# Fitting a nanobody to sperm acrosome membrane-associated protein 4

The site on bovine sperm acrosome membrane-associated protein 4 mixes acidic side chains, hydrophobic patches and exposed backbone. Covering the hydrophobic parts is generally favorable, but covering polar groups strips away their water, and a binder must offer them new partners in return.

The target sequence is: VKDCVFCELTDSTSCPGTSMRCGDDEDCFTGHGVAPGVGPIINKGCVHATSCGHEEPINYMGVTYSLTTNCCTGHMCN

The starting nanobody is: QVQLQESGGGLVQPGGSLRLSCAASGYTISLRAMNWVRQAPGEGREWVSGISGRSGRTYYADSVKGRFTIARDNVKNTLYLLMDSLKSDDTAVYYCARQGVFYYSGEQYDYWGQGTQVTVSS

A model of the two together, with the target as the first chain:
């Protein structure tokens, strides 16, 4: 059990977030989403460790982004 | 617990206007991105409009740009969709939906309202 920064998916440059409790099989992550011709999106939270490093499509406000998940293992490391 | 309740739907003639409301409880509406999604009979769900959480930036599907306006009232904790110049193609059940976290279920939205029917016919 560890705490991570949580912030909702946003197109803002700032993602200050709050603390959220994560499960034993989860790591903290920062997600970075990119799409042609638009600015990036970001989120933070917990993810199952098996999902770290994955790139997957996500829709935000009608645009499909390629979201890459970067994980870390320390308390509030993201 | 988070709950979303839509209202304001009804029957209108083409060219008419409606204002939909979505009362939120269990969280502060400005902390999360919120969306309107509609479903016409026999069709899949179609994203209509969204508003970002902190910044309040608004977004629209091409099919509704210039006709619909998304807004929220942080005092009343309520999301709105102002619909002008309605067309028969706008006939659908309209849902408010909160942007989900991307990982837990694969679902784009983590909470939905019950929906409100909008019917545009002459």

All the complexes here are models, and every binding outcome is predicted from them, not measured. Residues are numbered sequentially along each chain, without an antibody numbering scheme.

At the start, the binder's first recognition loop, CDR1, meets target E8. In CDR2, binder R57 and Y59 engage target D11, while framework residue W47 rests against target M61 and G62. CDR3 covers target F6, F29, I58 and L67 and reaches target N59. Each round makes one or more swaps in the working design, the best binder so far.

## CDR2 and the tip of CDR3

Round 1 swaps S to L at position 52, and the predicted outcome for engagement of the target is a loss. Binder S52 only grazes target Y60 and M61, and with leucine the model finds no reliable placement for the nanobody. A branched hydrophobic side chain may fit poorly here. Serine stays.

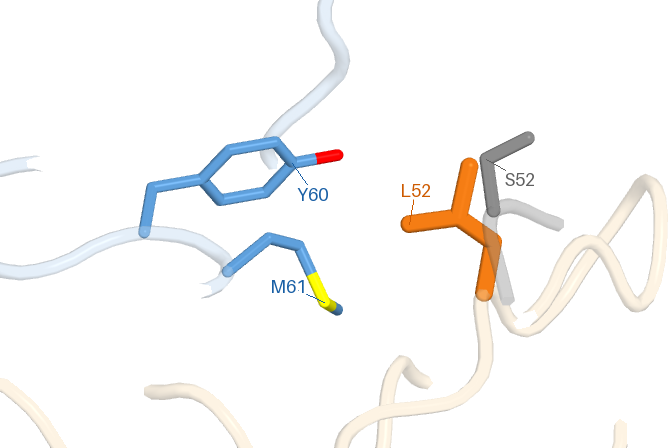
S to L at position 52 is shown near target Y60 and M61, with the old side chain gray, the new one orange and target residues blue. Throughout, dashed lines are the polar contacts of just the one model drawn; only those that persist from model to model count as bonds in the text.

In round 2, F to Y at position 102 shifts predicted binding slightly in the design's favor. Binder F102 lies against target F29, E56, I58 and L67, whereas tyrosine keeps only I58. Meanwhile, binder Q99 gains a hydrogen bond to the backbone of target N59, so the benefit may come from the loop settling differently. The swap is kept.

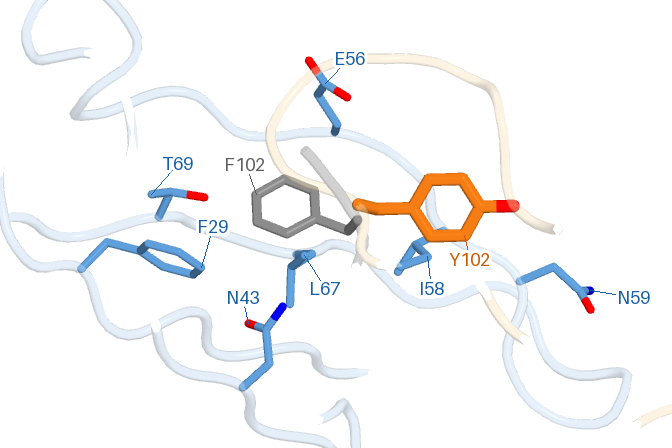
F to Y at position 102 is shown with target F29, E56, I58, N59 and L67.

Round 3 combines R to K at position 57, Y to R at position 102 and Y to I at position 103. Predicted binding stays about where it was. Binder K57 loses arginine's salt bridge to target D11, but binder R102 forms one with target E26. The pose shifts, and position 103 leaves target F29 and V47 for L9, E56, I58 and L67. Gains and losses plausibly cancel, and the swaps are dropped.

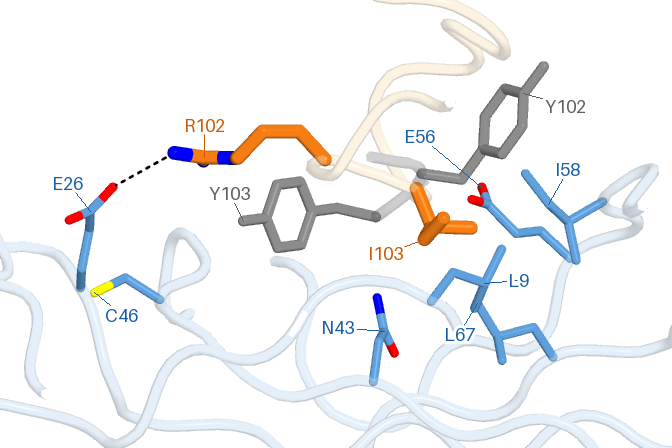
Y to I at position 103 and Y to R at position 102 are shown with target L9, E26, E56, I58 and L67.

Round 4 swaps Q to Y at position 99, Y to D at position 103 and S to M at position 105. The computed outcome is essentially no change. In a shifted pose, position 99 hydrogen-bonds to the backbone of target M61 instead of N59, and binder D103 reaches the backbone of target H48. Binder M105 loses the backbone hydrogen bond to target E56. This looks like another even trade, and nothing is kept.

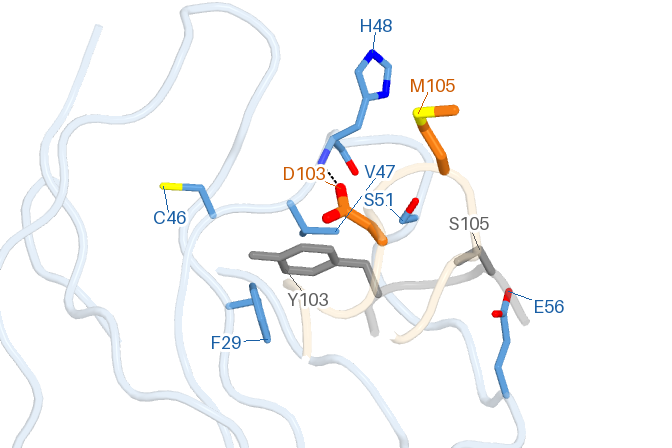
Y to D at position 103 and S to M at position 105 are shown with target F29, V47, H48 and E56.

## The target's strand edge and acidic loop

In round 5, Y to G at position 104 and Q to S at position 108 favorably shift predicted binding. Glycine gives up the ring's contact with target S51. Binder S108 stays against target N59 and hydrogen-bonds to its backbone, while binder Y109 gains a hydrogen bond to the same residue. The backbone of binder G53 also reaches target E8. Smaller side chains may let CDR3 sit closer, though neither swap can be credited alone. Both enter the working design.

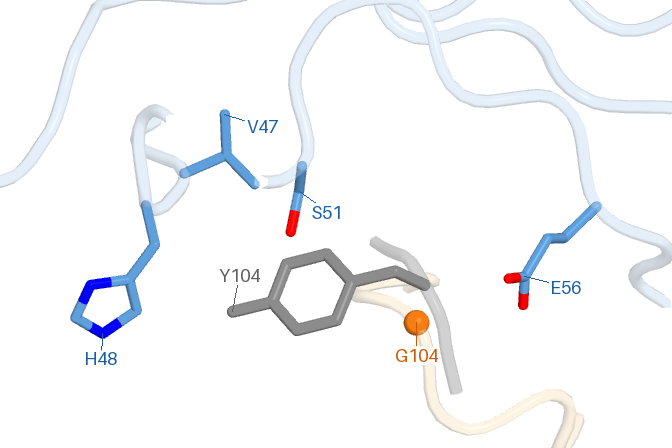
Y to G at position 104 is shown with target V47, H48, S51 and E56.

Round 6 brings L to E at position 31, A to V at position 33 and E to R at position 107, and predicted binding goes up. Binder V33 keeps the backbone hydrogen bond to target E8 and adds packing against target E8 and Y60. Positions 31 and 107 make little or no contact before or after. Binder R32 gains a salt bridge to target E8 and binder G106 a backbone hydrogen bond to target E56, although the bridge to target D11 is lost. Valine's extra bulk is one plausible contributor. All three swaps are carried forward.

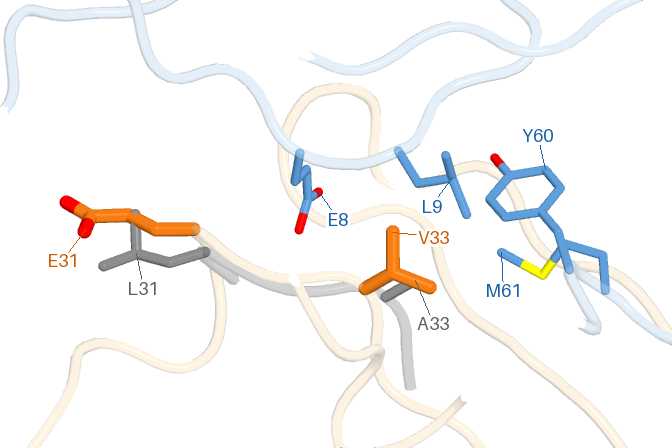
A to V at position 33 and L to E at position 31 are shown with target E8, L9, Y60 and M61.

Round 7 swaps S to Q at position 52 and S to Q at position 108, with no real change in predicted engagement. Binder Q52 hydrogen-bonds to the backbone of target L9 and touches target M61, so size alone cannot explain the earlier leucine result. Binder Q108 preserves the bond to the backbone of target N59, but binder V33, G106 and Y109 lose their hydrogen bonds. Both serines stay.

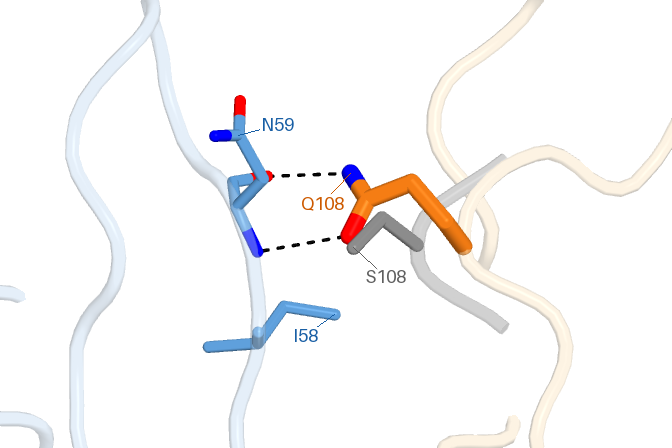
S to Q at position 108 is shown with target I58 and N59.

In round 8, V to E at position 101, Y to H at position 102 and G to N at position 104 leave modeled binding about where it was. Binder E101 still lies against target F6 and adds a backbone hydrogen bond to target N43. Binder H102 touches target F29 as well as V47, and binder N104 merely brushes target E56. The salt bridge to target D11 returns as the one to E8 disappears, perhaps in balance. The working design is unchanged.

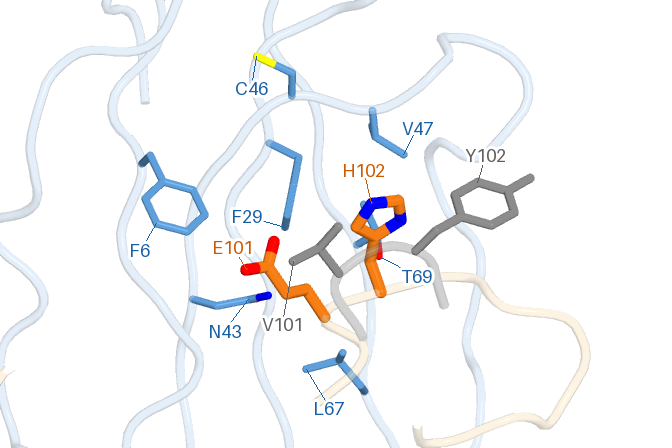
Y to H at position 102 and V to E at position 101 are shown near target F6, F29, N43 and V47, with the old binder laid onto the new pose.

Round 9 makes E to G at position 31, R to A at position 54 and S to T at position 108, and predicted binding goes down. The first two positions have only glancing contacts to lose. Binder T108 still touches target N59 but no longer bonds to its backbone, perhaps because the added methyl group turns the hydroxyl away. Binder Y109 also loses its bond to target N59, and binder R32 and V33 lose their polar links to target E8. Any of the swaps could contribute, and none is kept.

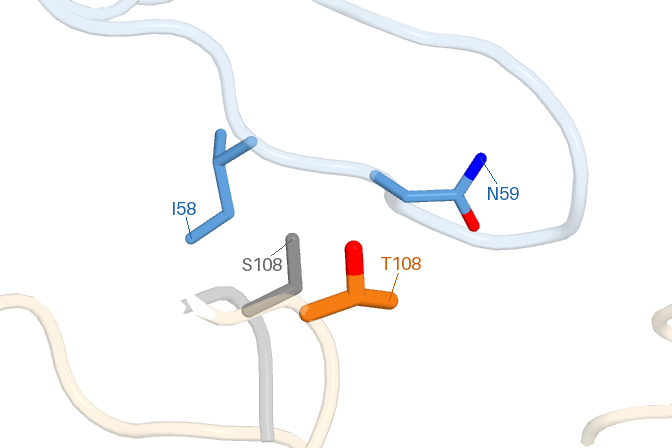
S to T at position 108 is shown with target I58 and N59.

## The surface around target Y60 and M61

Round 10 swaps I to W at position 51, S to M at position 52 and Y to I at position 59. The predicted outcome is a large loss. Binder I51 and S52 sit at the fringe of target M61, while binder Y59 rests on it and hydrogen-bonds to target D11. The variant has no dependable pose. Crowding and loss of the tyrosine hydroxyl are both possible causes, and the set is discarded.

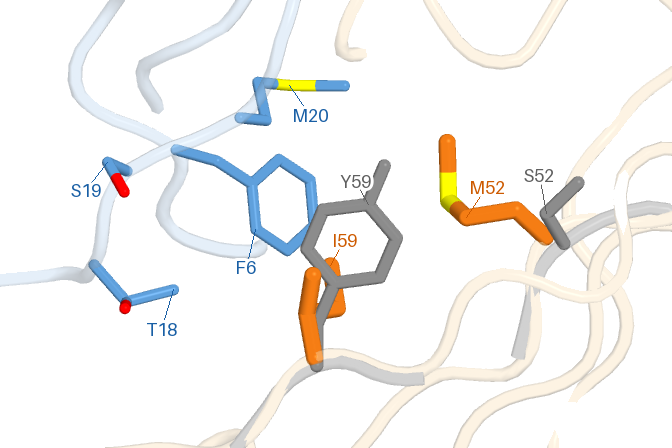
Y to I at position 59 and S to M at position 52 are shown near target F6, T18, S19 and M20, with the old binder laid onto the new pose.

In round 11, V to N at position 33 and Y to W at position 59 leave predicted binding roughly level. In a shifted pose, binder N33 retains the backbone bond to target E8 and hydrogen-bonds to the backbone of target L9. Binder W59 covers target D11, Y60 and M61 but lacks tyrosine's hydrogen bond. The new contacts seem only to replace the old, and neither swap is adopted.

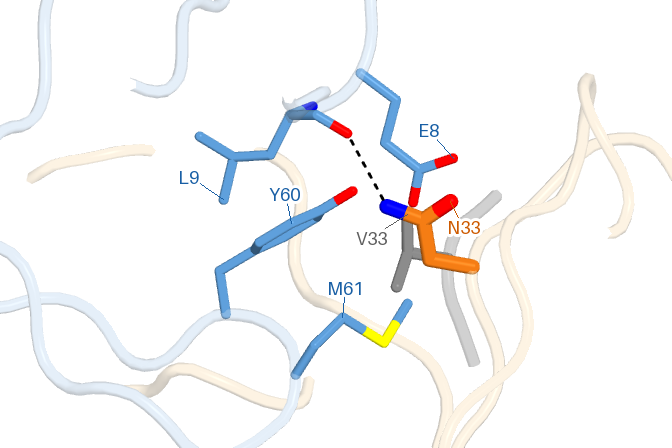
V to N at position 33 is shown with target E8, L9, Y60 and M61.

Round 12 combines R to Y at position 32, G to I at position 50 and S to N at position 52, and predicted binding falls sharply. Tyrosine cannot reproduce the salt bridge from binder R32 to target E8, and the other swaps add bulk beside target M61. With no trustworthy pose for the variant, these explanations remain guesses. The working design stands.

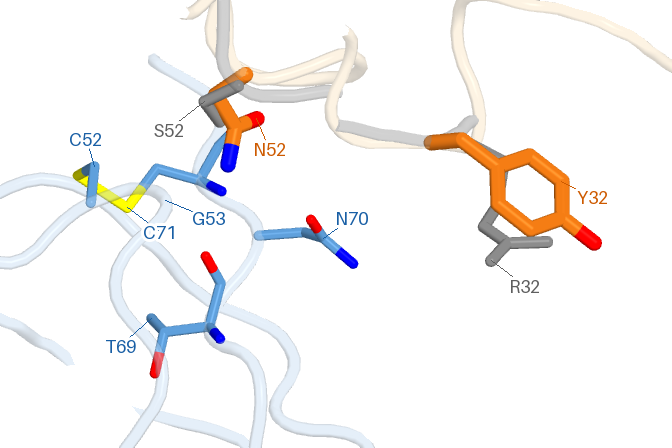
S to N at position 52 and R to Y at position 32 are shown near target C52, G53, T69, N70 and C71, with the old binder laid onto the new pose.

## The contacts at target N59 and E8

Round 13 swaps S to M at position 108, and the outcome for predicted engagement is a large loss. Methionine has no hydroxyl to replace serine's bond to the backbone of target N59, and the model can no longer place the binder convincingly. Since the fairly long glutamine is tolerated here, hydrogen bonding probably matters more than length. Serine is retained.

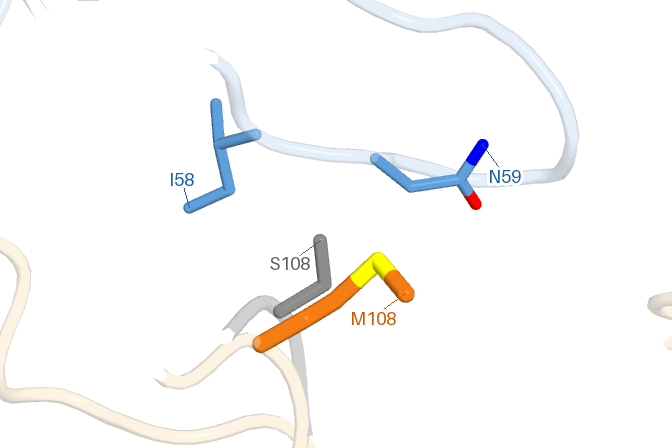
S to M at position 108 is shown with target I58 and N59.

In round 14, Y to N at position 103 and S to T at position 108 shift predicted binding strongly for the worse. Binder Y103 lies against target F29, N43, I58 and L67 beforehand, and no credible pose remains afterward. Asparagine offers much less hydrophobic surface, and threonine may again miss the backbone of target N59. Their effects cannot be separated, and both are dropped.

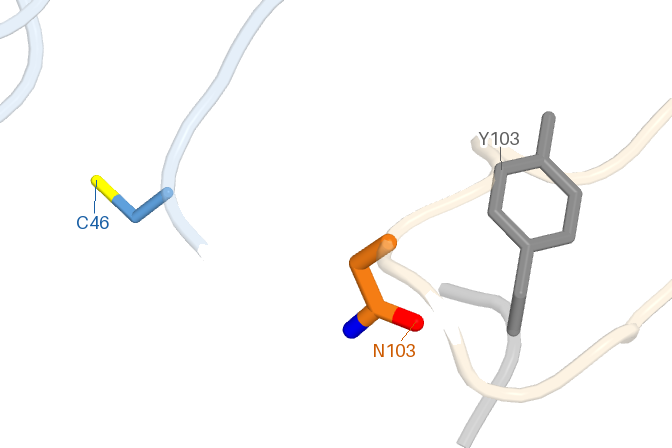
Y to N at position 103 is shown near target C46, with the old binder laid onto the new pose.

With round 15's swap, V to A at position 33, predicted binding probably goes down. Alanine keeps the backbone bond to target E8 but loses valine's packing against target E8 and Y60. Binder R32 also loses its salt bridge, and new contacts from binder R54 to target E8 and T10 apparently fail to compensate. This tentatively supports a role for valine in round 6, and valine stays.

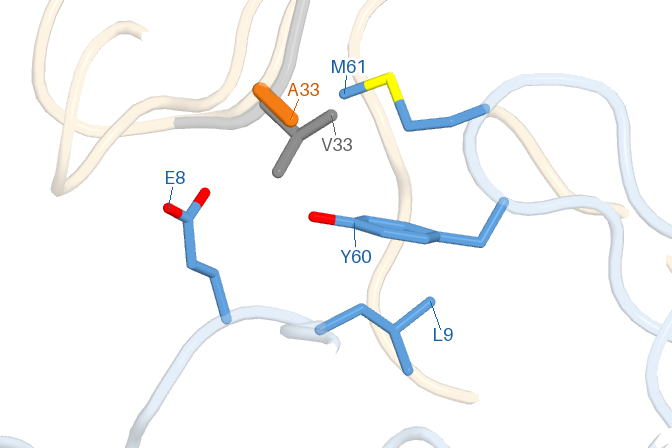
V to A at position 33 is shown with target E8, L9, Y60 and M61.

## CDR3 along the target's strands

Round 16 swaps G to H at position 104 and S to Y at position 108. The computed outcome is a large loss. Binder H104 finds no lasting contact, while binder Y108 spreads over target P57, I58 and N59 without serine's hydrogen bond. Binder G106 loses its bond to target E56, and the salt bridge to target E8 gives way to one with D11. Added packing seems a poor substitute for bonding along this strand, and neither swap is kept.

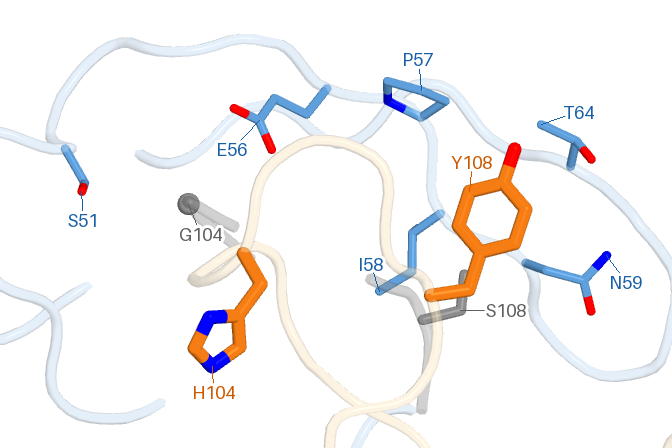
S to Y at position 108 and G to H at position 104 are shown with target S51, E56, P57, I58 and N59.

In round 17, G to A at position 100 favorably shifts predicted binding. Glycine has no consistent contact and alanine only skims target L9, so the contacts do not explain the gain. Alanine restricts the backbone more than glycine and may help CDR3 hold a useful shape. It joins the working design.

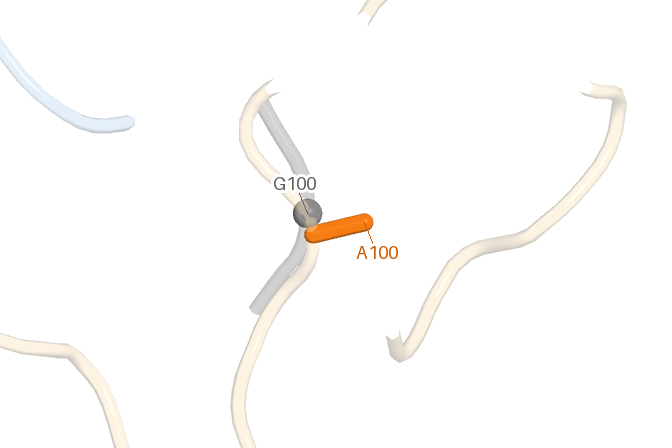
G to A at position 100 is shown with no target residue close enough to draw.

With round 18's swap, Y to F at position 103, predicted binding goes down. In the current working design, binder Y103 hydrogen-bonds to the backbone of target H54, E55, E56 and L67. Phenylalanine keeps the ring's packing and extends it to target V47 and S51, but makes none of those bonds. Because the side chains differ only by a hydroxyl, that group is the likely source of tyrosine's advantage. Tyrosine stays.

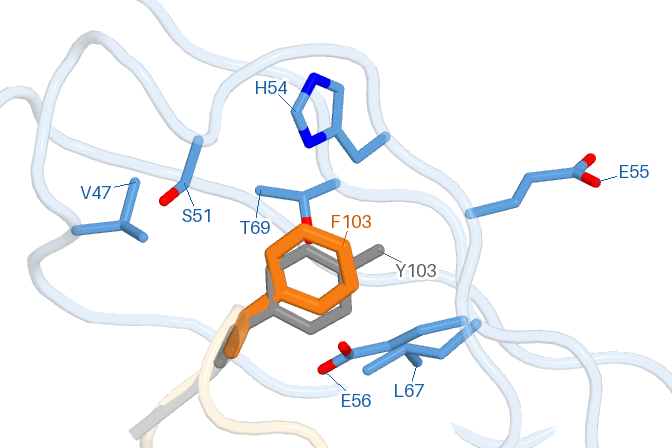
Y to F at position 103 is shown with target V47, S51, H54, E55, E56, L67 and T69.

Round 19 swaps G to R at position 104, and the predicted outcome is a loss. Arginine touches and hydrogen-bonds to target S51, but glycine's backbone hydrogen bond to target E56 disappears. The long side chain may pull the loop away from the strand. Glycine is retained.

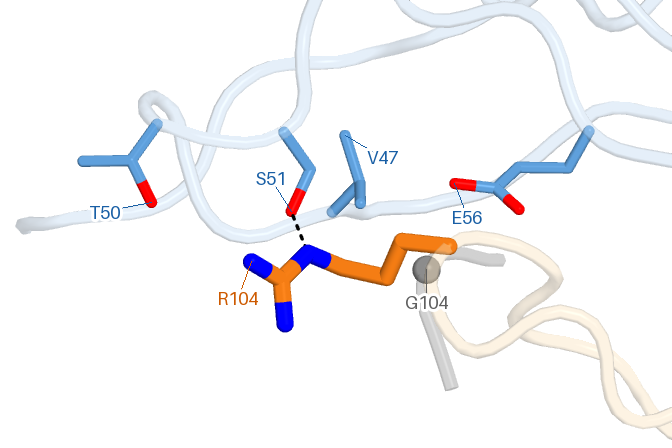
G to R at position 104 is shown with target V47, T50, S51 and E56.

## The whole interface

The best design is the one from round 17. It carries E31, V33, A100, Y102, G104, R107 and S108 and is predicted to bind far better than the start, with moderate confidence in the modeled interface.

Its sequence is: QVQLQESGGGLVQPGGSLRLSCAASGYTISERVMNWVRQAPGEGREWVSGISGRSGRTYYADSVKGRFTIARDNVKNTLYLLMDSLKSDDTAVYYCARQAVYYGSGRSYDYWGQGTQVTVSS

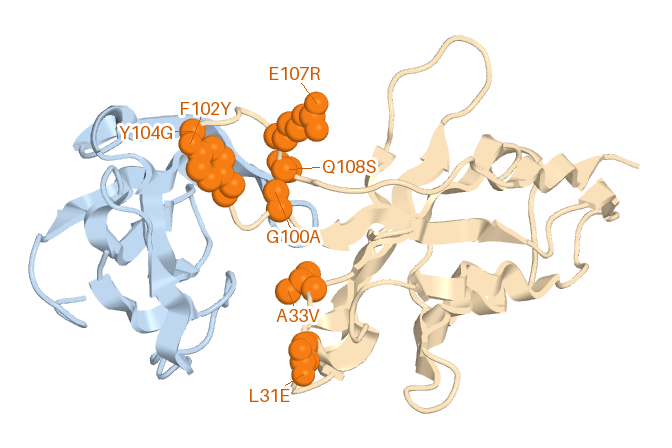
The final complex is shown with the target pale blue, the binder pale orange and the side chains that differ from the start as orange spheres.

The predictions favor a binder whose CDR3 satisfies the target's exposed backbone. Tyrosine at position 103 supplies both a ring for packing and a hydroxyl for hydrogen bonding. Position 108 needs a side chain that can bond to the backbone of target N59, as serine does and glutamine can, with binder Q99 and Y109 also engaging that residue. Glycine is favored at position 104, beside target E56, and alanine at position 100, possibly for loop shape.

Around the acidic loop, the favored design pairs binder R32 with target E8, and binder R57 and Y59 with target D11. Valine is probably preferable to alanine at position 33. Binder V101 covers target F6, and the aromatic binder residues W47 and Y59 cover target M61.

The predictions argue against leucine at position 52, phenylalanine at 103, arginine at 104 and methionine at 108. Combinations that put threonine or tyrosine at 108, or add bulk at 50 or 51, also fare poorly, though the individual causes are unresolved. Along the target's strands, the swaps to avoid are those that gain side-chain contact at the cost of hydrogen bonds involving the backbone.